# Shaping an antibody Fv against a stress-responsive barrel protein

The target is the Stress responsive A/B Barrel Domain protein from Pseudomonadota: MIEHCVFIRFQDDVVPEKCLQLVQAFEDLQGQMDGLVSISAGHNTPFEAKSHGFEYGFIARFTSNKALLAYQADPRHQVLGAALVAHAQGGLDGIFVFDLAHS

The starting binder is an antibody Fv: VH: EVQLQQSGPELVKPGASVKMSCKASGYTFTDYDMHWVKQKPGQGLEWIGYIDPKNGDTKYNEKFKGKATLTSDKSSSTAYMELSSLASEDSAVYYCARDLFNSAFAYWGQGTLVTVSA VL: NIMMTQSPSSLAVSAGEKVTMSCKSSQSSGLKRVISLVLAWYQQKPGQSPKLLIYWLDDRASGVPDRFTGSGSGTDFTLTISSVQAEDLAVYYCHQYYYDHTFGGGTKLEIK

This is the structural model for those sequences.
């Protein structure tokens, strides 16, 4: 099982409603790809002030590395990734990815 | 400046083929997909397909499979579209267009008019 | 395939008036979030190539005046021109670009 964690530091002029829209769009990929268990999108609850500006994101859960790689290559994912890059502070620099493997 | 310069108008007979060009300048040709769009006189826009100039990969609107063939030449920064078995319904302006990387079409060529006449 | 339907097919307004035109997607609620985002609008003046106005639903392209505003949710989208000017005479097309590409049939704007 892999938790694919993607968090975004959006550009200052992207309003909170748009930030949430951009990450929630990934939830529509649920049920579209083999081995994709779920996608949950939302915002940080900043009680500890340790997010380093990455205030929005999603966690996508996969059954295997093969499923994650197929998701990354899928054109449906790629257009949504382009939307994130277009609104992230510094493009790819504003996108944080952490892949947590567990049993 | 990003520019897309298309080849001149074509007058062709039914059943023939035509190959038109789209020369790109002002950017790295292999970094962006090149799309093609049909517009019949006084009508709307219809997506034909794209080519990825980096590796030659193509995707076609199902309606245009077998009608359109997309190619490109990295060394001349030129994309090509060939239309085969031309009929009167193929008379249109054909645009090349570059996306903003998996997004909308920010840059358009001036169009190539194809007229199919008996 | 996702079908895009535009309305009205044409309209005529006086300069300075507010114009609103509609674009609707055929796609089901299962792609509602994506379709609401992956949407563009183009302006095509007589004898010219299309020009990108709006993309990602409501982002104005470079050099596009503030009077042009995109909006929408679900499968219903709107292009608004807050104060129409003579140079806005054109046909306007919506475009969805999620995986494949489809355009609406267009809305022709005329100035009385």
């Amino acid at each position: 099982m892999i938790e694919h964690c993607v968090f975004i530091r959006f550009q200052d002029d992207v309003v909170p409603e748009k930030c949430l829209q951009l990450v929630q769009a990934f939830e529509d990929l649920q049920g579209q790809m083999d081995g994709l268990v779920s996608i949950s999108a939302g915002h940080n609850t900043p009680f500890e002030a340790k997010s380093h500006g990455f205030e929005y994101g999603f966690i996508a859960r996969f059954t295997s590395n093969k499923a994650l790689l197929a998701y990354q290559a899928d054109p449906r994912h790629q257009v949504l990734g382009a939307a994130l890059v277009a609104h992230a502070q510094g493009g790819l620099d504003g996108i944080f990815v952490f892949d947590l493997a567990h049993s | 400046e990003v520019q897309l310069q298309q080849s001149g108008p074509e007058l062709v007979k039914p059943g023939a083929s035509v190959k038109m060009s789209c020369k790109a300048s002002g950017y790295t040709f292999t970094d962006y997909d090149m799309h093609w769009v049909k517009q019949k006189p006084g009508q709307g826009l219809e997506w034909i397909g794209y080519i990825d100039p980096k590796n030659g990969d193509t995707k076609y609107n199902e309606k245009f499979k077998g009608k359109a063939t997309l190619t490109s030449d990295k060394s001349s920064s030129t994309a090509y579209m060939e239309l085969s078995s031309l009929a009167s319904e193929d008379s249109a302006v054909y645009y090349c267009a570059r996306d903003l990387f998996n997004s909308a079409f920010a840059y358009w060529g001036q169009g190539t008019l194809v007229t199919v006449s008996a | 395939n996702i079908m895009m339907t535009q309305s009205p097919s044409s309209l005529a307004v006086s300069a300075g008036e507010k114009v609103t035109m509609s674009c609707k997607s055929s796609q089901s609620s299962g792609l509602k979030r994506v379709i609401s985002l992956v949407l563009a609008w183009y302006q095509q003046k007589p004898g010219q190539s299309p020009k990108l106005l709006i993309y990602w639903l409501d982002d104005r392209a470079s050099g596009v005046p503030d009077r042009f505003t995109g909006s929408g949710s679900g499968t219903d989208f709107t292009l608004t021109i807050s104060s129409v000017q003579a140079e806005d005479l054109a046909v306007y097309y919506c475009h969805q670009y999620y995986y494949d590409h489809t355009f609406g049939g267009g809305t022709k704007l005329e100035i009385k």

The site is mostly helical, covering target residues from K18 to Q32 and from P75 to H87. Binder residues carry HC (heavy chain) or LC (light chain), and unprefixed residues are the target's. Numbering is sequential along each chain. All structures and outcomes here come from computer models, and none is measured.

## The light-chain loops

How does LC V34A + LC L39I + LC Y98F fare, given that the valine touches A25, D28 and L80, the leucine has no lasting contact, and the tyrosine lies against R76 and V79?

It ranks better and becomes the running best. The alanine gives up A25, the phenylalanine adds L80, and LC L31 meets D28 and Q32, while LC R33 loses some packing. A less polar ring may suit L80, though no change is isolated.

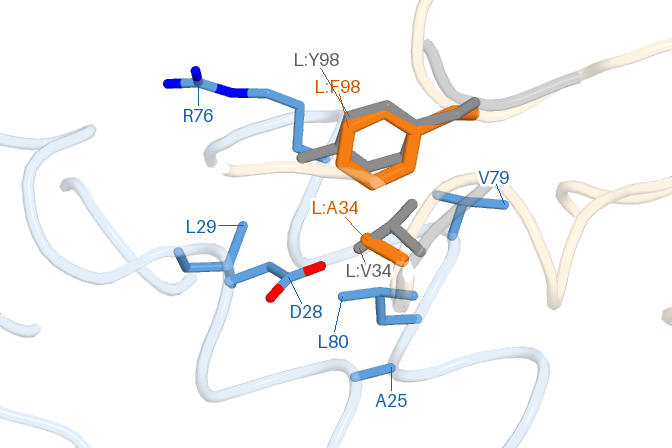
LC V34A + LC Y98F near D28, R76 and L80, with old side chains gray, new ones orange and target residues blue. These views use one predicted model apiece and draw its polar contacts as dashes; the discussion ignores those that don't recur across predictions.

LC A34 touches D28 and L80, and LC D58 forms a salt bridge with K18. What follows from LC A34D + LC D58Y?

The candidate ranks far worse, and no reliable pose emerges. Placing an acid beside D28 while removing one from K18 is a plausible cause.

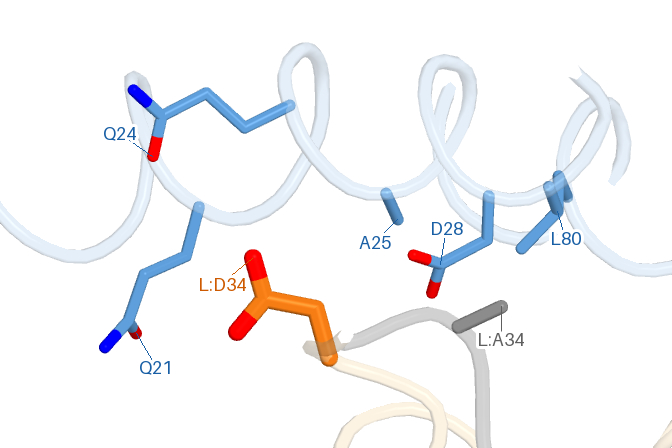
LC A34D beside A25, D28 and L80.

What about LC L31F + LC R33G + LC D59Y, where the leucine touches D28 and Q32, the arginine pairs with E27 and D28, and the aspartate engages K18 and H87?

Binding is predicted to weaken. The phenylalanine adds R76, and the tyrosine hydrogen-bonds to Q11 and rests on H87, but these gains probably cannot repay the lost salt bridges.

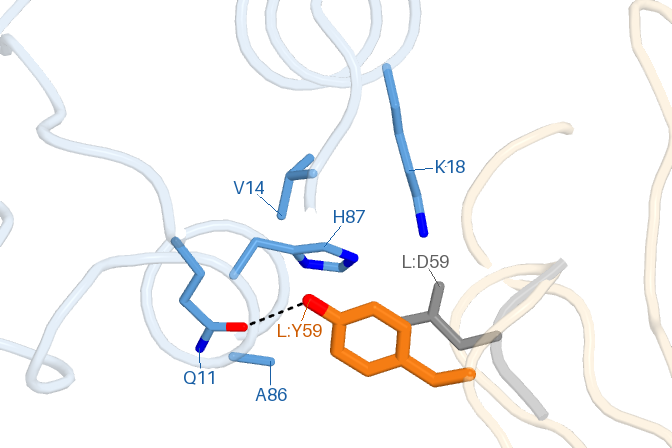
LC D59Y among Q11, K18 and H87.

LC L37 rests against L22, and LC Y97 against V79. How does LC L37Y + LC Y97K compare?

It is far inferior by the score and cannot be placed with confidence. Extra bulk and a new charge may both fit these nonpolar spots poorly.

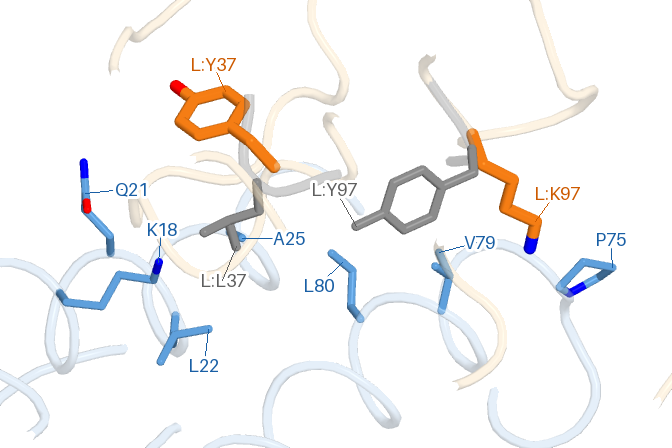
LC L37Y + LC Y97K overlaid on the earlier design's pose, near L22 and V79.

What does HC A106G + LC K32E do, when the alanine has no stable contact and the lysine makes a backbone hydrogen bond to D28?

It is predicted to strengthen binding, and both changes join the running best. The glutamate keeps that bond and the glycine gains no partner, so the contacts leave the gain unexplained.

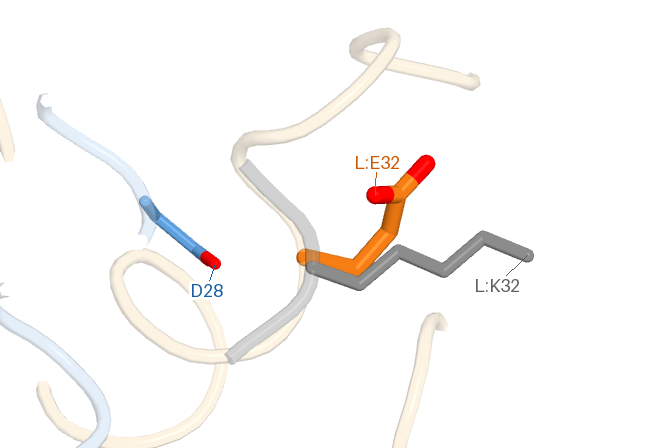
LC K32E beside D28.

## The rim near A82, K18 and H87

HC F101 grazes A82, and LC L57 grazes K18. Where does HC F101Y + LC L57I rank?

It ranks worse. The tyrosine sits more firmly on A82 and the isoleucine also brushes Q21, which offers no evident reason for the drop.

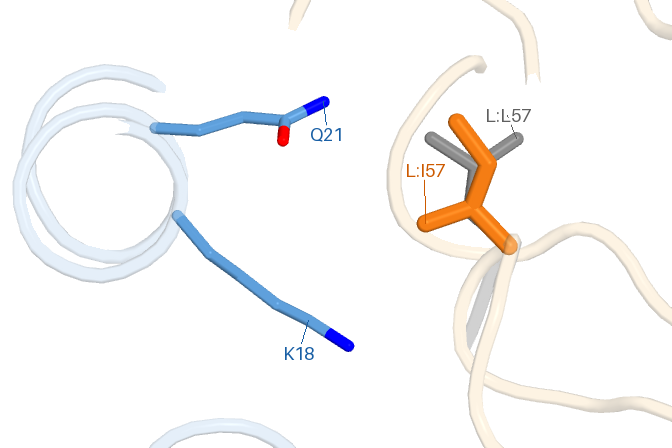
LC L57I near K18 and Q21.

LC G30 skims D28, LC A34 touches D28 and L80, and LC D59 engages K18 and H87. What comes of LC G30Y + LC A34N + LC D59W?

It is predicted to be very damaging. The tyrosine makes only light contact, the asparagine shifts to A25, and the tryptophan lies on A86 and H87. Losing a K18 salt bridge and backbone bonds to D28 probably outweighs a new hydrogen bond from LC S36 to Q21.

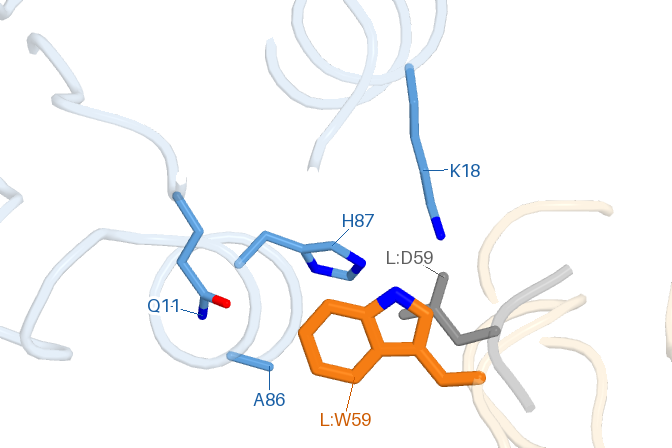
LC D59W near K18, A86 and H87.

## CDR-L3 and its neighbors

How does LC R33G + LC F98Y fare, replacing an arginine paired with E27 and D28 and a ring set against R76, V79 and L80?

It is inferior by the score. The tyrosine keeps the ring's partners, but the arginine's salt bridges vanish, and LC L31 and LC E32 lose their hold on D28. A looser CDR-L1 may be responsible.

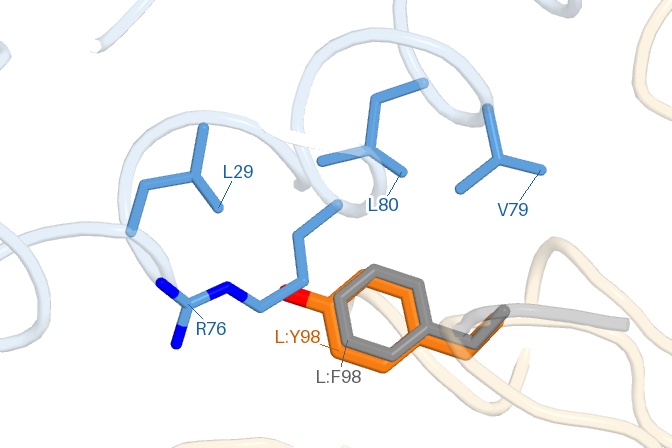
LC F98Y against R76, V79 and L80.

HC F101 only brushes A82, while LC Y99 covers P75 and R76. What is the effect of HC F101L + LC Y99W?

The pair is predicted to be tolerated, ranking about level, and the running best stays. The leucine still brushes A82 and the tryptophan keeps only R76, suggesting that P75 matters little.

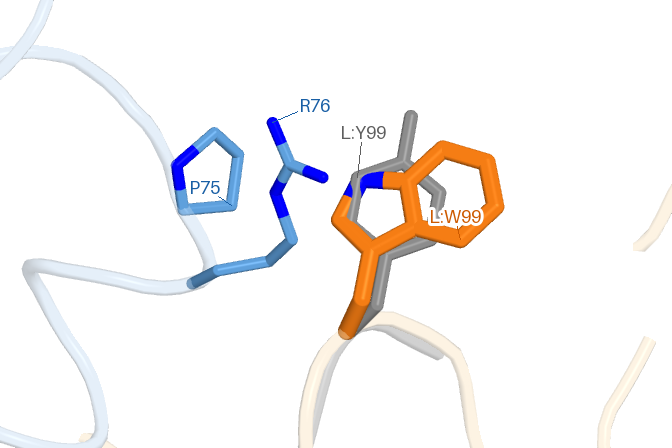
LC Y99W beside P75 and R76.

LC L37 now lies against Q21, L22 and A25, and LC Y97 against V79. What happens with LC L37E + LC Y97R?

It ranks far worse. The glutamate leaves A25 and pairs with K18, which loses its bridge to LC D59, while the arginine stays on V79. Stripping water from charges beside nonpolar residues is probably costly.

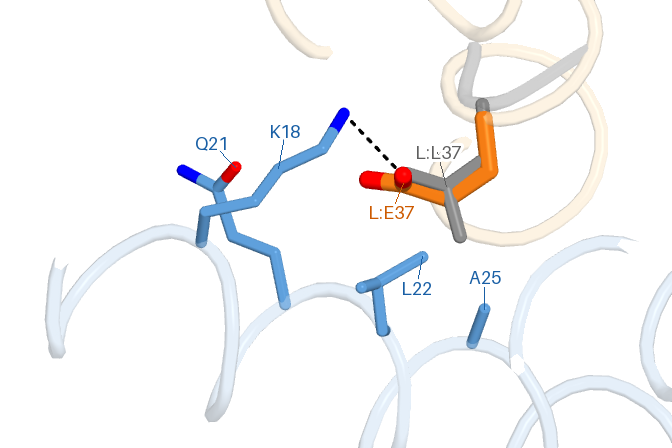
LC L37E among K18, Q21, L22 and A25.

What if LC E32K + LC F98Y restores the starting residues at a backbone bond to D28 and at the patch of R76, V79 and L80?

Predicted binding weakens. The ring's partners remain, but the lysine hardly reaches D28 and LC L31 leaves D28 and Q32. LC R33 gains Q24 yet loses its D28 salt bridge, again suggesting a loosened loop.

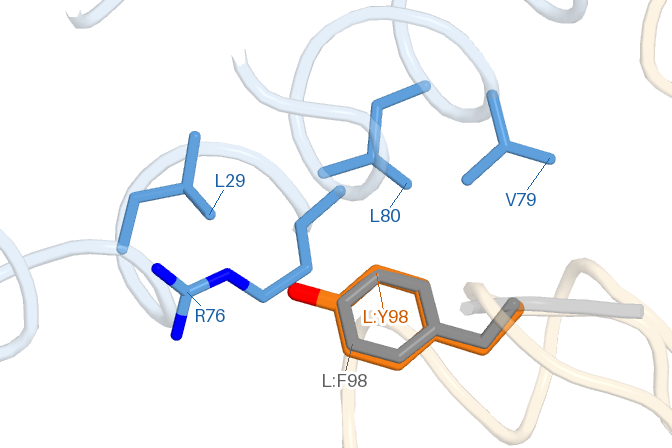
LC F98Y near L29, R76, V79 and L80.

And HC F101M + LC F98Y, which alters the faint A82 contact along with that same ring on R76, V79 and L80?

This candidate ranks worse. Both new residues keep the old contacts, but LC L31 lets go of D28 and Q32. That loss accompanies each return to LC Y98, so the hydroxyl may disturb CDR-L1, although it is never tested alone.

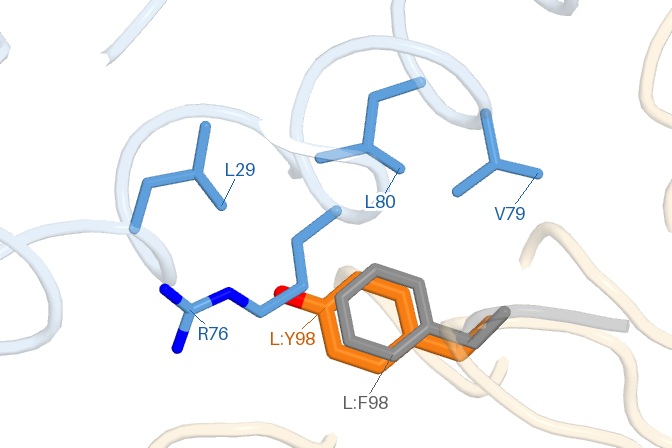
LC F98Y with L29 and L80 nearby.

LC D59 engages K18 and H87, and LC F98 covers R76, V79 and L80. How does LC D59S + LC F98E do?

It is predicted to weaken binding greatly. The serine keeps only H87, and the glutamate only R76. The combined loss of a salt bridge and hydrophobic packing is the likely reason.

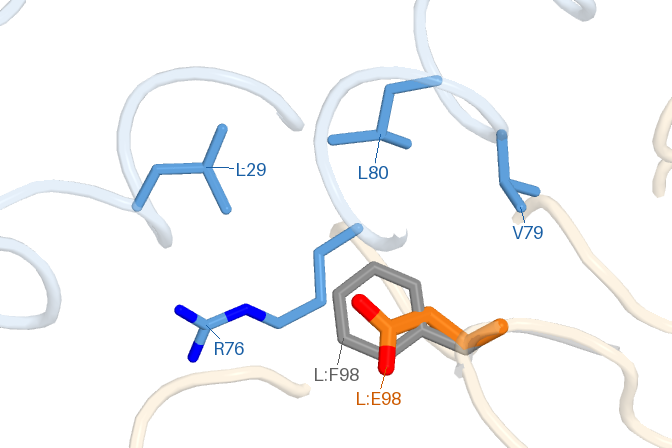
LC F98E facing R76, V79 and L80.

What results from LC L57N + LC Y97I, where the leucine just reaches K18 and the tyrosine presses on V79?

The candidate is far inferior by the score. The asparagine has no lasting contact, the isoleucine scarcely meets V79, and LC Y99 leaves P75. Every candidate replacing LC Y97 drops sharply, so its ring may support this loop, though another change is always present.

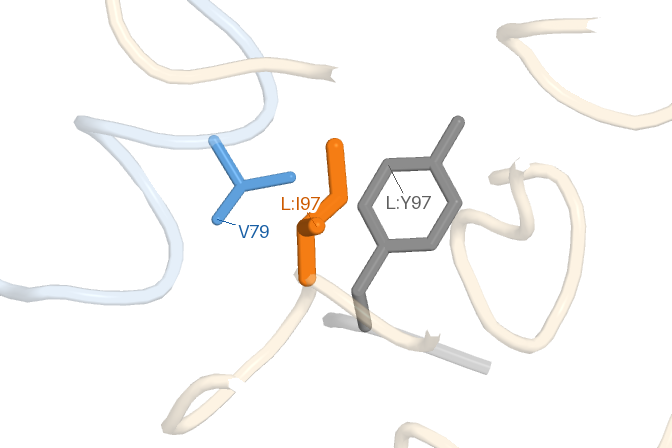
LC Y97I beside V79.

HC F101G + LC D59K + LC F98W alters, respectively, the light touch on A82, the bonds to K18 and H87, and the packing against R76, V79 and L80. Where does it land?

It ranks worse. The glycine stays near A82, and the tryptophan adds L29 and a hydrogen bond to the R76 backbone. The lysine, however, merely skims A86 and H87 and may be repelled by K18.

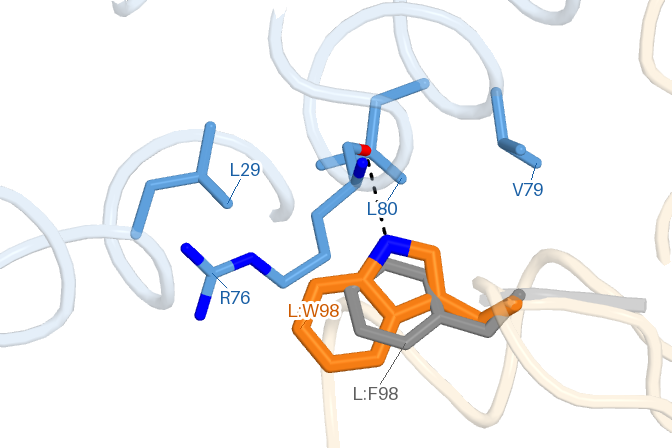
LC F98W among L29, R76, V79 and L80.

## Around Q78, V79 and K18

HC N102 lightly meets Q78, V79 and A82, and LC S29 brushes Q32. What does HC N102M + LC S29P bring?

It ranks about the same and is not kept. The methionine settles on Q78 while the proline has no stable contact, so the effects may be small or may cancel.

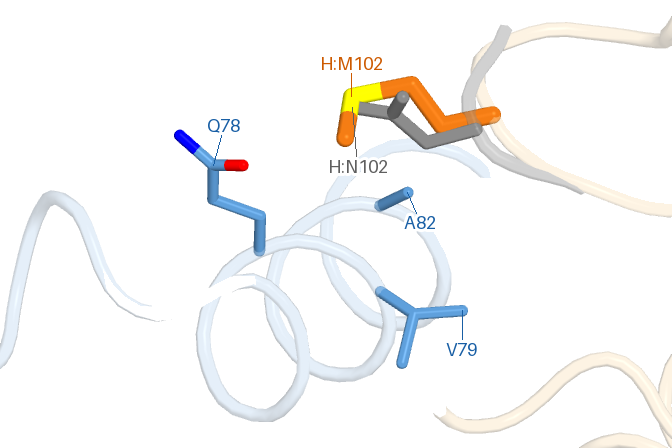
HC N102M near Q78, V79 and A82.

LC V38 sits against V79, and LC Y99 against P75 and R76. How does LC V38A + LC Y99H compare?

It is predicted to be advantageous and becomes the running best. The alanine only grazes V79, the histidine only grazes R76, and LC F98 loses V79. These thinner contacts do not explain the gain.

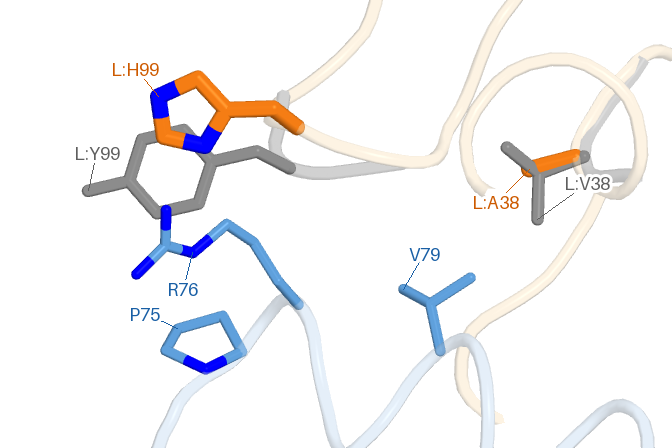
LC V38A + LC Y99H near P75, R76 and V79.

What of LC G30R + LC D58F, where the glycine skims D28 and the aspartate pairs with K18?

It ranks worse. The arginine brushes D28, Q30 and Q32, and LC F98 regains V79. LC F58 lies against K18, probably a poor substitute for the salt bridge.

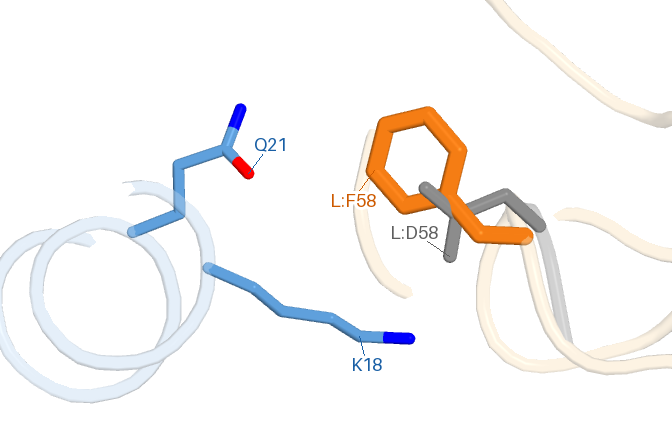
LC D58F beside K18 and Q21.

## The whole interface

The overall best carries HC A106G + LC K32E + LC V34A + LC V38A + LC L39I + LC Y98F + LC Y99H. It ranks far better than the start, with a confidently modeled interface.

Its sequence is: VH: EVQLQQSGPELVKPGASVKMSCKASGYTFTDYDMHWVKQKPGQGLEWIGYIDPKNGDTKYNEKFKGKATLTSDKSSSTAYMELSSLASEDSAVYYCARDLFNSAFGYWGQGTLVTVSA VL: NIMMTQSPSSLAVSAGEKVTMSCKSSQSSGLERAISLAIAWYQQKPGQSPKLLIYWLDDRASGVPDRFTGSGSGTDFTLTISSVQAEDLAVYYCHQYFHDHTFGGGTKLEIK

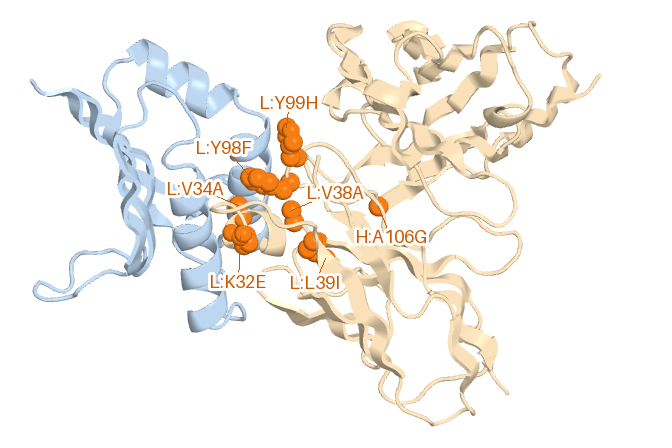
The final complex, with the target pale blue, the binder pale orange and side chains that differ from the start as orange spheres.

The predictions favor an interface carried by the light chain, with matched charges around a hydrophobic center. LC D58 and LC D59 offer acids to K18, and LC R33 offers a base to E27 and D28. Small LC A34 bonds through the backbone to D28, while nonpolar LC L31 and LC L37 lie along the stretch from Q21 to Q32. Aromatic LC W56, LC Y97 and LC F98 cover the helix from R76 to H87, though LC W56 is never varied.

Because changes come in groups, the cautions are inferences. The predictions favor keeping the salt bridges and avoiding charges at LC positions 37, 97 and 98, polar side chains at LC position 34, and tyrosine at LC position 98.